The target is a glycosyltransferase family A protein from Pseudomonas aeruginosa.

Target sequence: MGVDVSILMPVYNEVLHLEEALQSISEQGEKLSIEVVCVDDFSTDGTWQLMEQLRNKYNFLKCYKNEKKGKNNAFNFAYERSSGGVVVLLAGDDKLVPNTLRARVDPVLDQDENFITLCKYL

Starting binder sequence: QSQEDKELIKELEKIVNSVRPPAPIMSKSLLKAIFKIYEIEKKKKEPNKDIISVIDRFYDKAGGPYQ

In silico complex, binder last:
Amino acid sequence: MGVDVSILMPVYNEVLHLEEALQSISEQGEKLSIEVVCVDDFSTDGTWQLMEQLRNKYNFLKCYKNEKKGKNNAFNFAYERSSGGVVVLLAGDDKLVPNTLRARVDPVLDQDENFITLCKYL
Amino acid sequence: QSQEDKELIKELEKIVNSVRPPAPIMSKSLLKAIFKIYEIEKKKKEPNKDIISVIDRFYDKAGGPYQ
């Protein structure tokens, strides 16, 4: 089964908020295949250990350590590891409103005029 | 700045202005195109600063609060 949505999640020192973020994702029901590609950006507060524990609780969670410090580097690293046709950019201290993701995904999947337009410049 | 650059900036501005934090969403193909345009421009002898700036703003909006 393929992945519908990849959530690209850089985290830096989010031991207090990471579980809330992941829980909000688990509350996005409605037949949507989600992966969370979570990239630890050299945290110093126990975030990595928490990520390893939370992999046991959330089967959609993939955990990586960043190779070069920086939020953009962490997003790019997560992008390279993602397999979904749609991406969501969600920091580890942020969360989704319950049951809203499907409604946001469907318009993106129906047509991607912005991608077609940008192809002219590649 | 060429006419092609002016047109690209206009289209990128449109995309960036439509980004809705928190949790922006887009096709993986669109994100890949944005990354490729950015990389191509950065490798130029004289990068167009306006193209770089628009894409930098995209990264800022997409990243949300990270601090």
């Amino acid at each position: 089964m393929g992945v519908d949505v990849s959530i690209l999640m850089p985290v830096y020192n989010e031991v207090l908020h990471l579980e809330e973020a992941l829980q909000s994702i688990s509350e996005q029901g409605e037949k949507l295949s989600i992966e969370v590609v979570c990239v630890d950006d050299f945290s110093t507060d126990g975030t990595w250990q928490l990520m390893e524990q939370l992999r046991n609780k959330y089967n959609f969670l993939k955990c990586y350590k960043n190779e070069k410090k920086g939020k953009n580097n962490a997003f790019n690293f997560a992008y390279e590891r993602s397999s979904g046709g749609v991406v969501v950019l969600l920091a580890g201290d942020d969360k989704l409103v319950p049951n809203t993701l499907r409604a946001r995904v469907d318009p993106v999947l129906d047509q991607d005029e912005n991608f077609i337009t940008l192809c002219k410049y590649l | 700045q060429s006419q092609e650059d002016k047109e690209l900036i206009k289209e990128l501005e449109k995309i960036v202005n439509s980004v809705r934090p928190p949790a922006p969403i887009m096709s993986k193909s669109l994100l890949k195109a944005i990354f490729k345009i950015y990389e191509i421009e950065k490798k130029k002898k004289e990068p167009n600063k306006d193209i770089i700036s628009v894409i930098d703003r995209f990264y800022d909006k997409a990243g949300g609060p990270y601090q």

All structures and binding effects here are predictions from computer-modelled interfaces, not measurements.

Might the design with E7M and K14R be expected to bind more poorly than the starting binder?

Prediction: No; binding should be similar. Met7 rests against the target's Tyr121, which Glu7 only grazes, and Arg14 adds a hydrogen bond to the target's Asn114. These first-helix contacts seem to add little, and the starting binder remains the current lead.

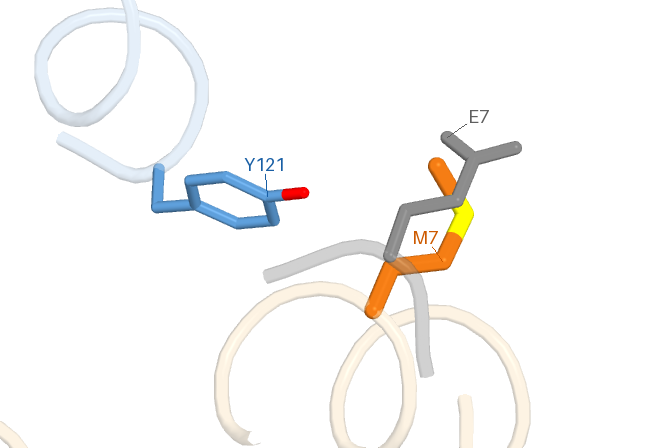
E7M beside the target's Tyr121, with the old side chain gray, the new one orange and target residues blue. Only one of the repeated predictions is pictured each time, with dashes for its possible hydrogen bonds; the text counts only contacts that most of the models share.

How do A23Q and L30V affect recognition of the target?

Prediction: Recognition suffers. Gln23, in a loop, gains contacts with the target's Leu90, Asp94 and Lys95. But the shorter Val30, in the second helix, no longer reaches the target's Leu118, and the binder's Leu12 loses it too. Lost hydrophobic packing may outweigh the gains, though neither replacement is tried alone.

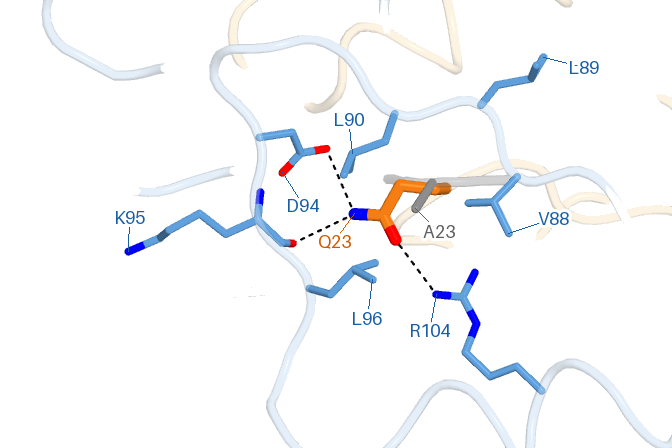
A23Q with the target's Leu90, Asp94, Lys95 and Arg104.

Are E4D and K28L a good idea or a bad idea for binding?

Prediction: Neither, really; binding should hold steady. Asp4 largely lets go of the target's Tyr121. Leu28 gives up lysine's hydrogen bonds to the target's Ser82 but keeps the backbone bond to Gly85, which needs no particular side chain. The current lead stays.

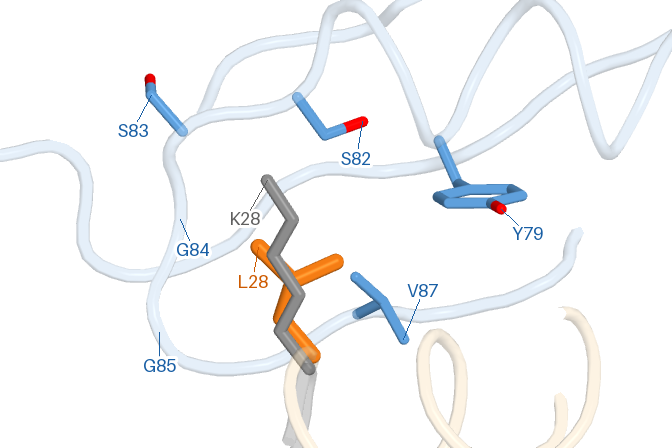
K28L with the target's Tyr79, Ser82, Gly85 and Val87.

Does F35Y bring about stronger binding than that of the current lead?

Prediction: No; binding is expected to match it. In the second helix, Phe35 lies against the target's Asn76 and Tyr79, while Tyr35 keeps only Asn76. The added hydroxyl appears tolerated, but the replacement is not kept.

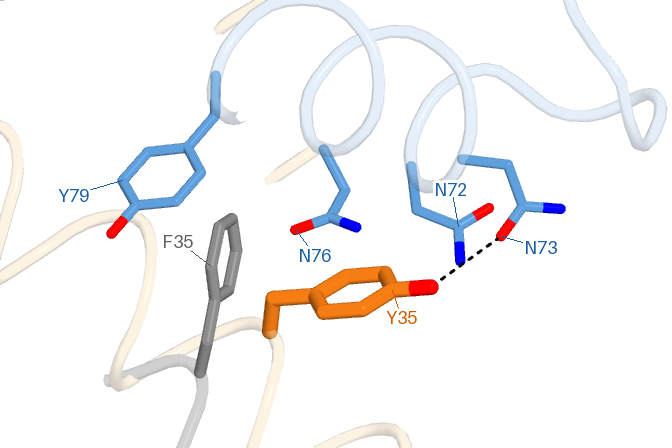
F35Y with the target's Asn76 and Tyr79.

With I25L and F58E, is binding increased, decreased or unchanged?

Prediction: Decreased. Leu25, on the binder's strand, meets the same target residues as isoleucine, including Val86, Val88 and Val108. In the third helix, Glu58 all but loses Phe58's contact with the target's Leu89. Trading a ring for a charge beside that leucine is the likelier cost, though the replacements are not separated.

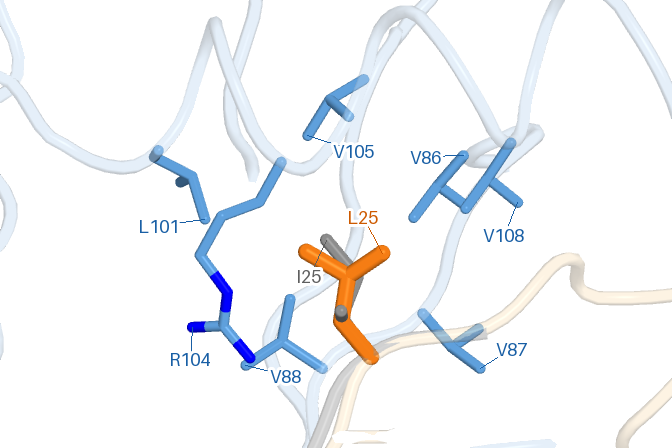
I25L with the target's Val86, Val88, Arg104, Val105 and Val108.

Might the Y59L design be expected to bind more poorly?

Prediction: No; it should bind better. Leu59 keeps tyrosine's contact with the target's Asn72 and adds Phe75. Nearby, the binder's Asp56 gains a hydrogen bond to Asn72, and the backbones of Asp60 and Ala62 bond to the target's Lys71. The smaller side chain may let the third helix settle more snugly. This design becomes the current lead.

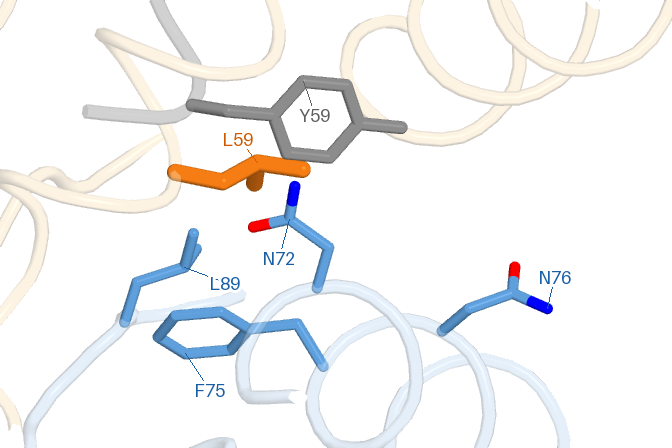
Y59L with the target's Asn72, Phe75, Asn76 and Leu89.

What do I37Y and G63M do to recognition?

Prediction: Recognition is expected to suffer. Tyr37 trades isoleucine's contacts with the target's Leu118 and Leu122 for Cys119 and Tyr121. Met63 meets the target's Lys71 and Phe75, where glycine only skims the surface, and the binder's Phe35 loses Phe75. Either bulkier side chain could be disturbing a close fit.

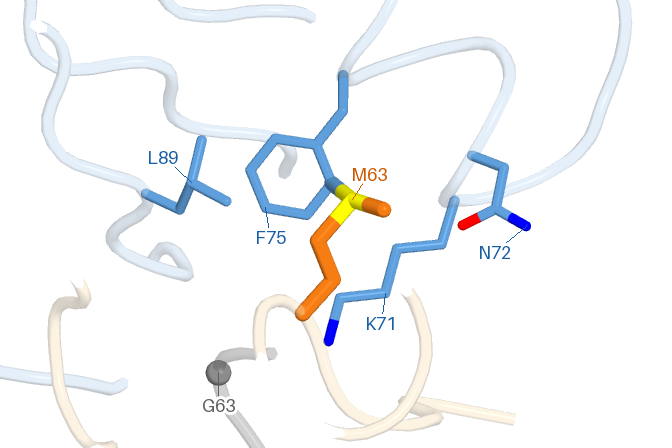
G63M with the target's Lys71, Asn72, Phe75 and Leu89, the old binder laid onto the new pose.

Is I40K a good or a bad idea for binding?

Prediction: Neither; binding should stay level. Ile40 only brushes the target's Leu122, and Lys40 is just as loosely placed near Tyr121 and Leu122. This peripheral position seems to accept a charge, and the current lead is unchanged.

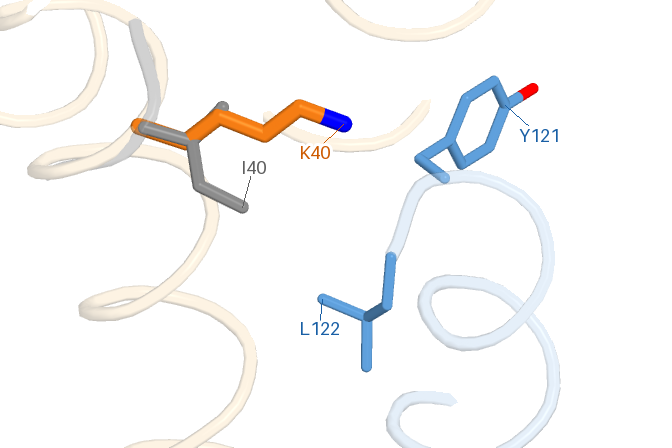
I40K near the target's Tyr121 and Leu122.

Do P24F and A33V give stronger binding than the current lead?

Prediction: No; binding should match it. Phe24 keeps the strand's backbone hydrogen bond to the target's Leu89 but loses proline's packing there. Val33 adds the target's Leu122 to alanine's partners, Phe115 and Leu118, while the binder's Ile37 loses Leu122. Gains and losses may cancel, and neither replacement is kept here.

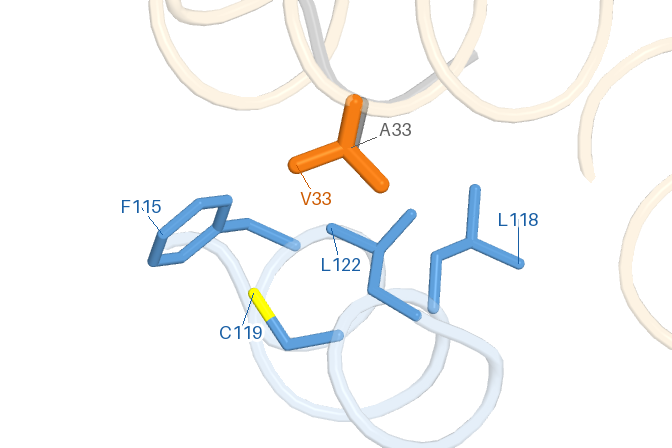
A33V with the target's Phe115, Leu118, Cys119 and Leu122.

Do K32Q and Y38W leave binding increased, decreased or unchanged?

Prediction: Increased. Gln32 lies against the target's Tyr79, as lysine does. Trp38 exchanges tyrosine's hydrogen bond to the target's Asn72 for packing across Asn72 and Asn76, and the binder's Glu39 gains a hydrogen bond to Asn76. The broader ring plausibly covers this target helix better, but the gain belongs to the pair. Both enter the current lead.

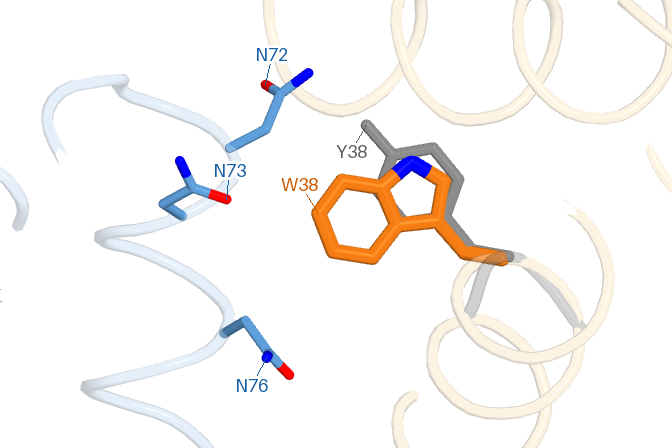
Y38W with the target's Asn72, Asn73 and Asn76.

Might a design with I40K and L59Y be expected to bind more poorly?

Prediction: Yes, much poorer binding is expected. Lys40 again hardly engages the target and is neutral alone in an earlier design, which points to Tyr59. Like leucine, it touches the target's Asn72 and Phe75, so reaching Phe75 is not enough. Its bulk may displace neighbours: the binder's Phe35 loses the target's Phe75 and Tyr79, and Leu31 also loses Tyr79.

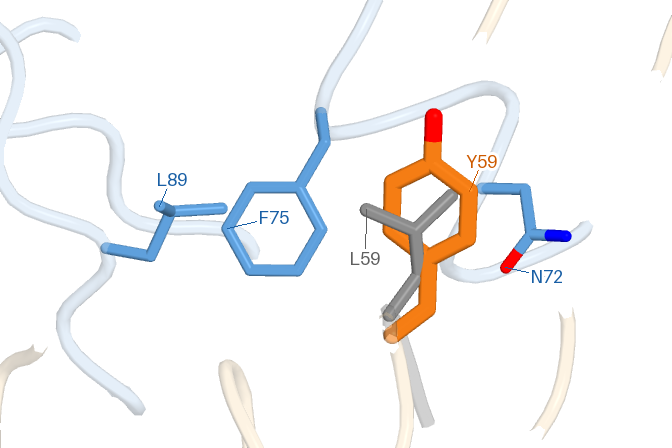
L59Y with the target's Asn72, Phe75 and Leu89.

How do E7D and M26Q affect recognition?

Prediction: Recognition should suffer greatly. In the current lead, Glu7 only grazes the target's Tyr121, while Met26 pairs its backbone with the target's Val87. The new design has no reliably modelled placement, so contacts cannot explain the result. A polar glutamine beside a hydrophobic target strand is one possible cause.

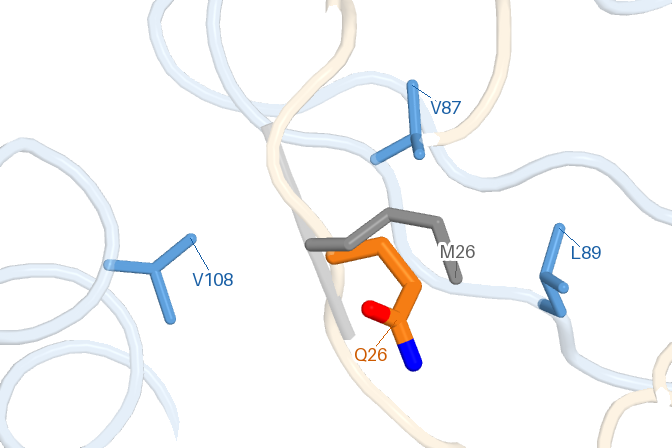
M26Q with the target's Val87, Leu89 and Val108.

Are A33R and F35A good or bad for binding?

Prediction: Bad; binding is expected to drop steeply. Ala35 loses all of phenylalanine's contacts with the target's Phe75, Asn76 and Tyr79. Arg33 reaches further than alanine, to the target's Cys119 and Leu122, but brings a charge to a hydrophobic patch. Either replacement could be costly.

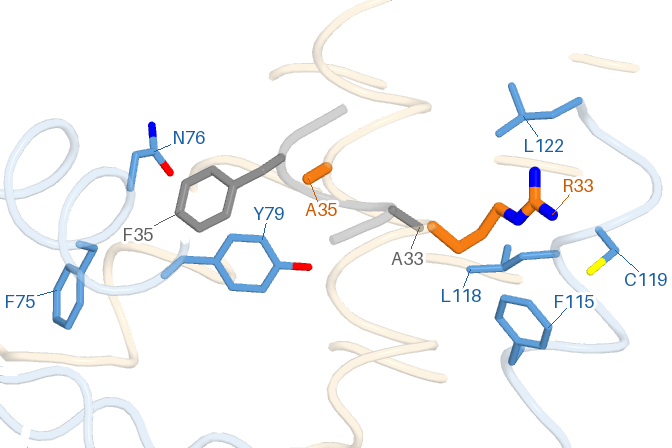
A33R and F35A with the target's Phe75, Asn76, Tyr79, Phe115, Leu118 and Leu122.

Do P24F and S27P give stronger binding than the current lead?

Prediction: Yes, stronger binding should result. Phe24 again keeps its backbone bond to the target's Leu89. At the strand's far end, Pro27 sits against the target's Val108, which serine scarcely reaches. The binder's Pro22 gains a backbone bond to the target's Arg104, and Asp60 a salt bridge to Lys71. Since P24F brings no gain alongside A33V, the rigid, nonpolar proline may matter more, though it is never tried alone. Both join the current lead.

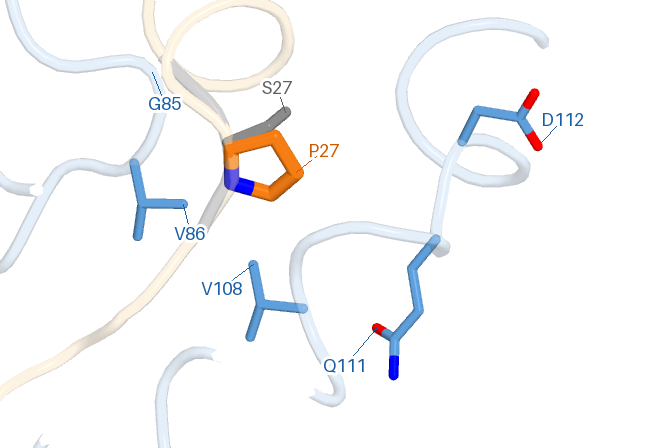
S27P with the target's Gly85, Val86 and Val108.

With I25Q, is binding increased, decreased or unchanged?

Prediction: Greatly decreased. Ile25 nestles among the target's Val88, Arg104 and Val108. Gln25 meets the target's Ile116 instead, and the binder shifts, its first helix losing contacts with the target's Thr117 and Tyr121. This largely hydrophobic site appears to anchor the pose and to suit an amide poorly.

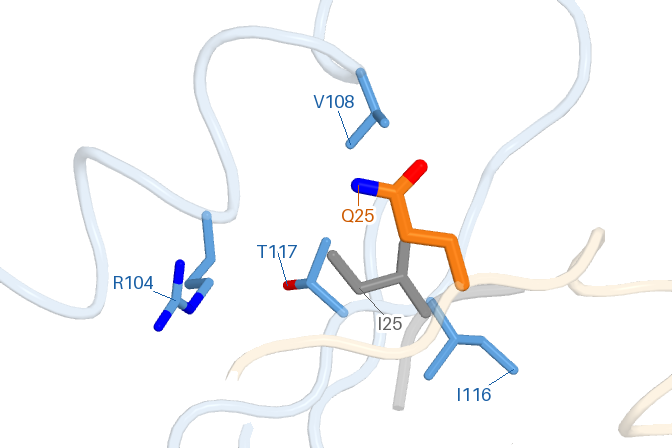
I25Q with the target's Arg104, Val108, Ile116 and Thr117, the old binder laid onto the new pose.

Might the design with L31S and Q32N be expected to bind more poorly?

Prediction: Yes, far poorer binding is expected. Ser31 still touches leucine's target partners, Tyr79 and Val87, and Asn32 even adds hydrogen bonds to Tyr79, so these contacts do not explain the drop. Serine may bury too little hydrophobic surface, and the binder's Leu30 also loses the target's Leu118.

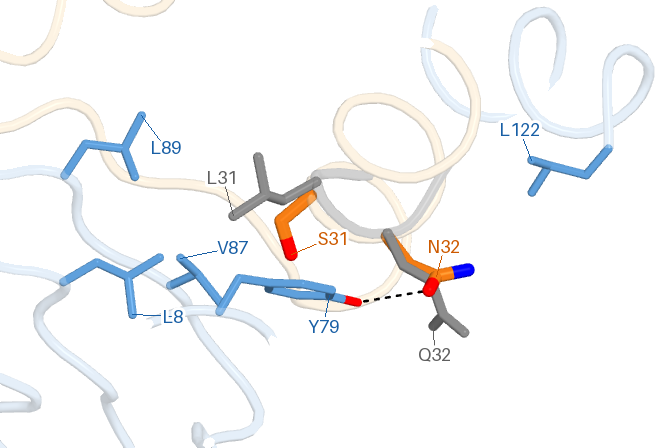
L31S and Q32N with the target's Tyr79, Val87 and Leu89.

What does F35I do to recognition?

Prediction: Recognition should suffer severely. Ile35 keeps the target's Tyr79 but loses Phe75 and Asn76. With tyrosine tolerated here earlier and alanine part of a much weaker design, the site seems to need a flat aromatic ring, not just a hydrophobic side chain.

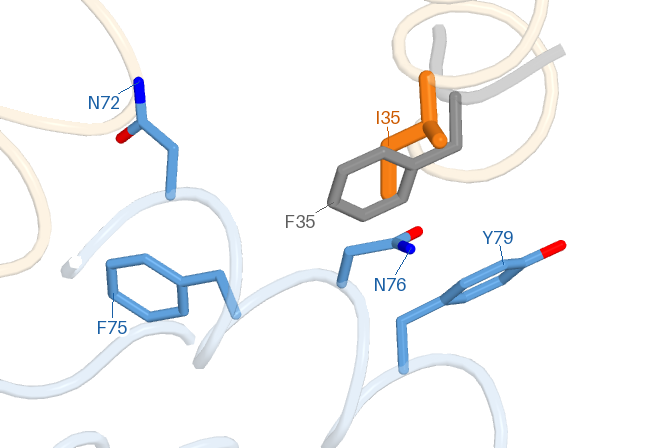
F35I with the target's Asn72, Phe75, Asn76 and Tyr79.

Is I15M a good or a bad idea for binding?

Prediction: A bad idea; binding is expected to fall sharply. In the first helix, Met15 touches the target's Asn114 and Leu118 just as Ile15 does, so its contacts leave the loss unexplained. Flexible methionine may fit less firmly than branched isoleucine.

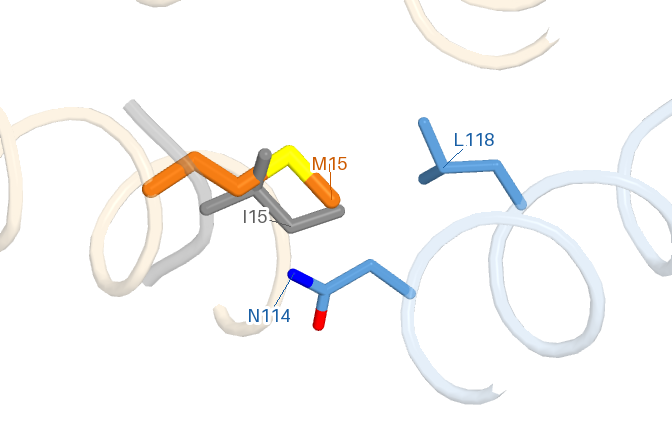
I15M with the target's Asn114 and Leu118.

The best design overall carries P24F, S27P, K32Q, Y38W and Y59L, and is predicted to bind far better than the starting binder.

Final binder sequence: QSQEDKELIKELEKIVNSVRPPAFIMPKSLLQAIFKIWEIEKKKKEPNKDIISVIDRFLDKAGGPYQ

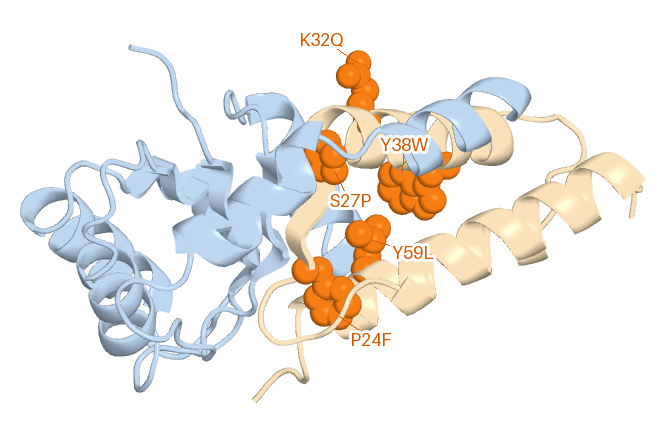
The whole final complex, with the target pale blue, the binder pale orange and side chains that differ from the start as orange spheres.

What does this target want from a binder?

The predictions favor a binder strand whose backbone pairs with the target's Val87 and Leu89, with hydrophobic Ile25 anchored between the target's Val88 and Val108. Met26 is best retained, and Pro27 is favored together with Phe24.

Against the target helix running from Lys71 to Tyr79, they favor an aromatic ring at binder position 35, leucine rather than tyrosine at 59, and Trp38 together with Gln32. The binder's Ile15, Leu30 and Ile37 cover the target's Leu118, while Leu31 meets the target's Val87 and Phe58 its Leu89. All are worth keeping, though only Ile15 is tested alone. Binder positions 4, 7, 14, 28 and 40 appear more forgiving.

The predictions argue against glutamine at binder position 25, isoleucine at 35 and methionine at 15. With less certainty, they also discourage polar or charged side chains at 26, 31, 33 and 58, and extra bulk at 37 and 63. Added hydrogen bonds do not appear to make up for lost hydrophobic fit.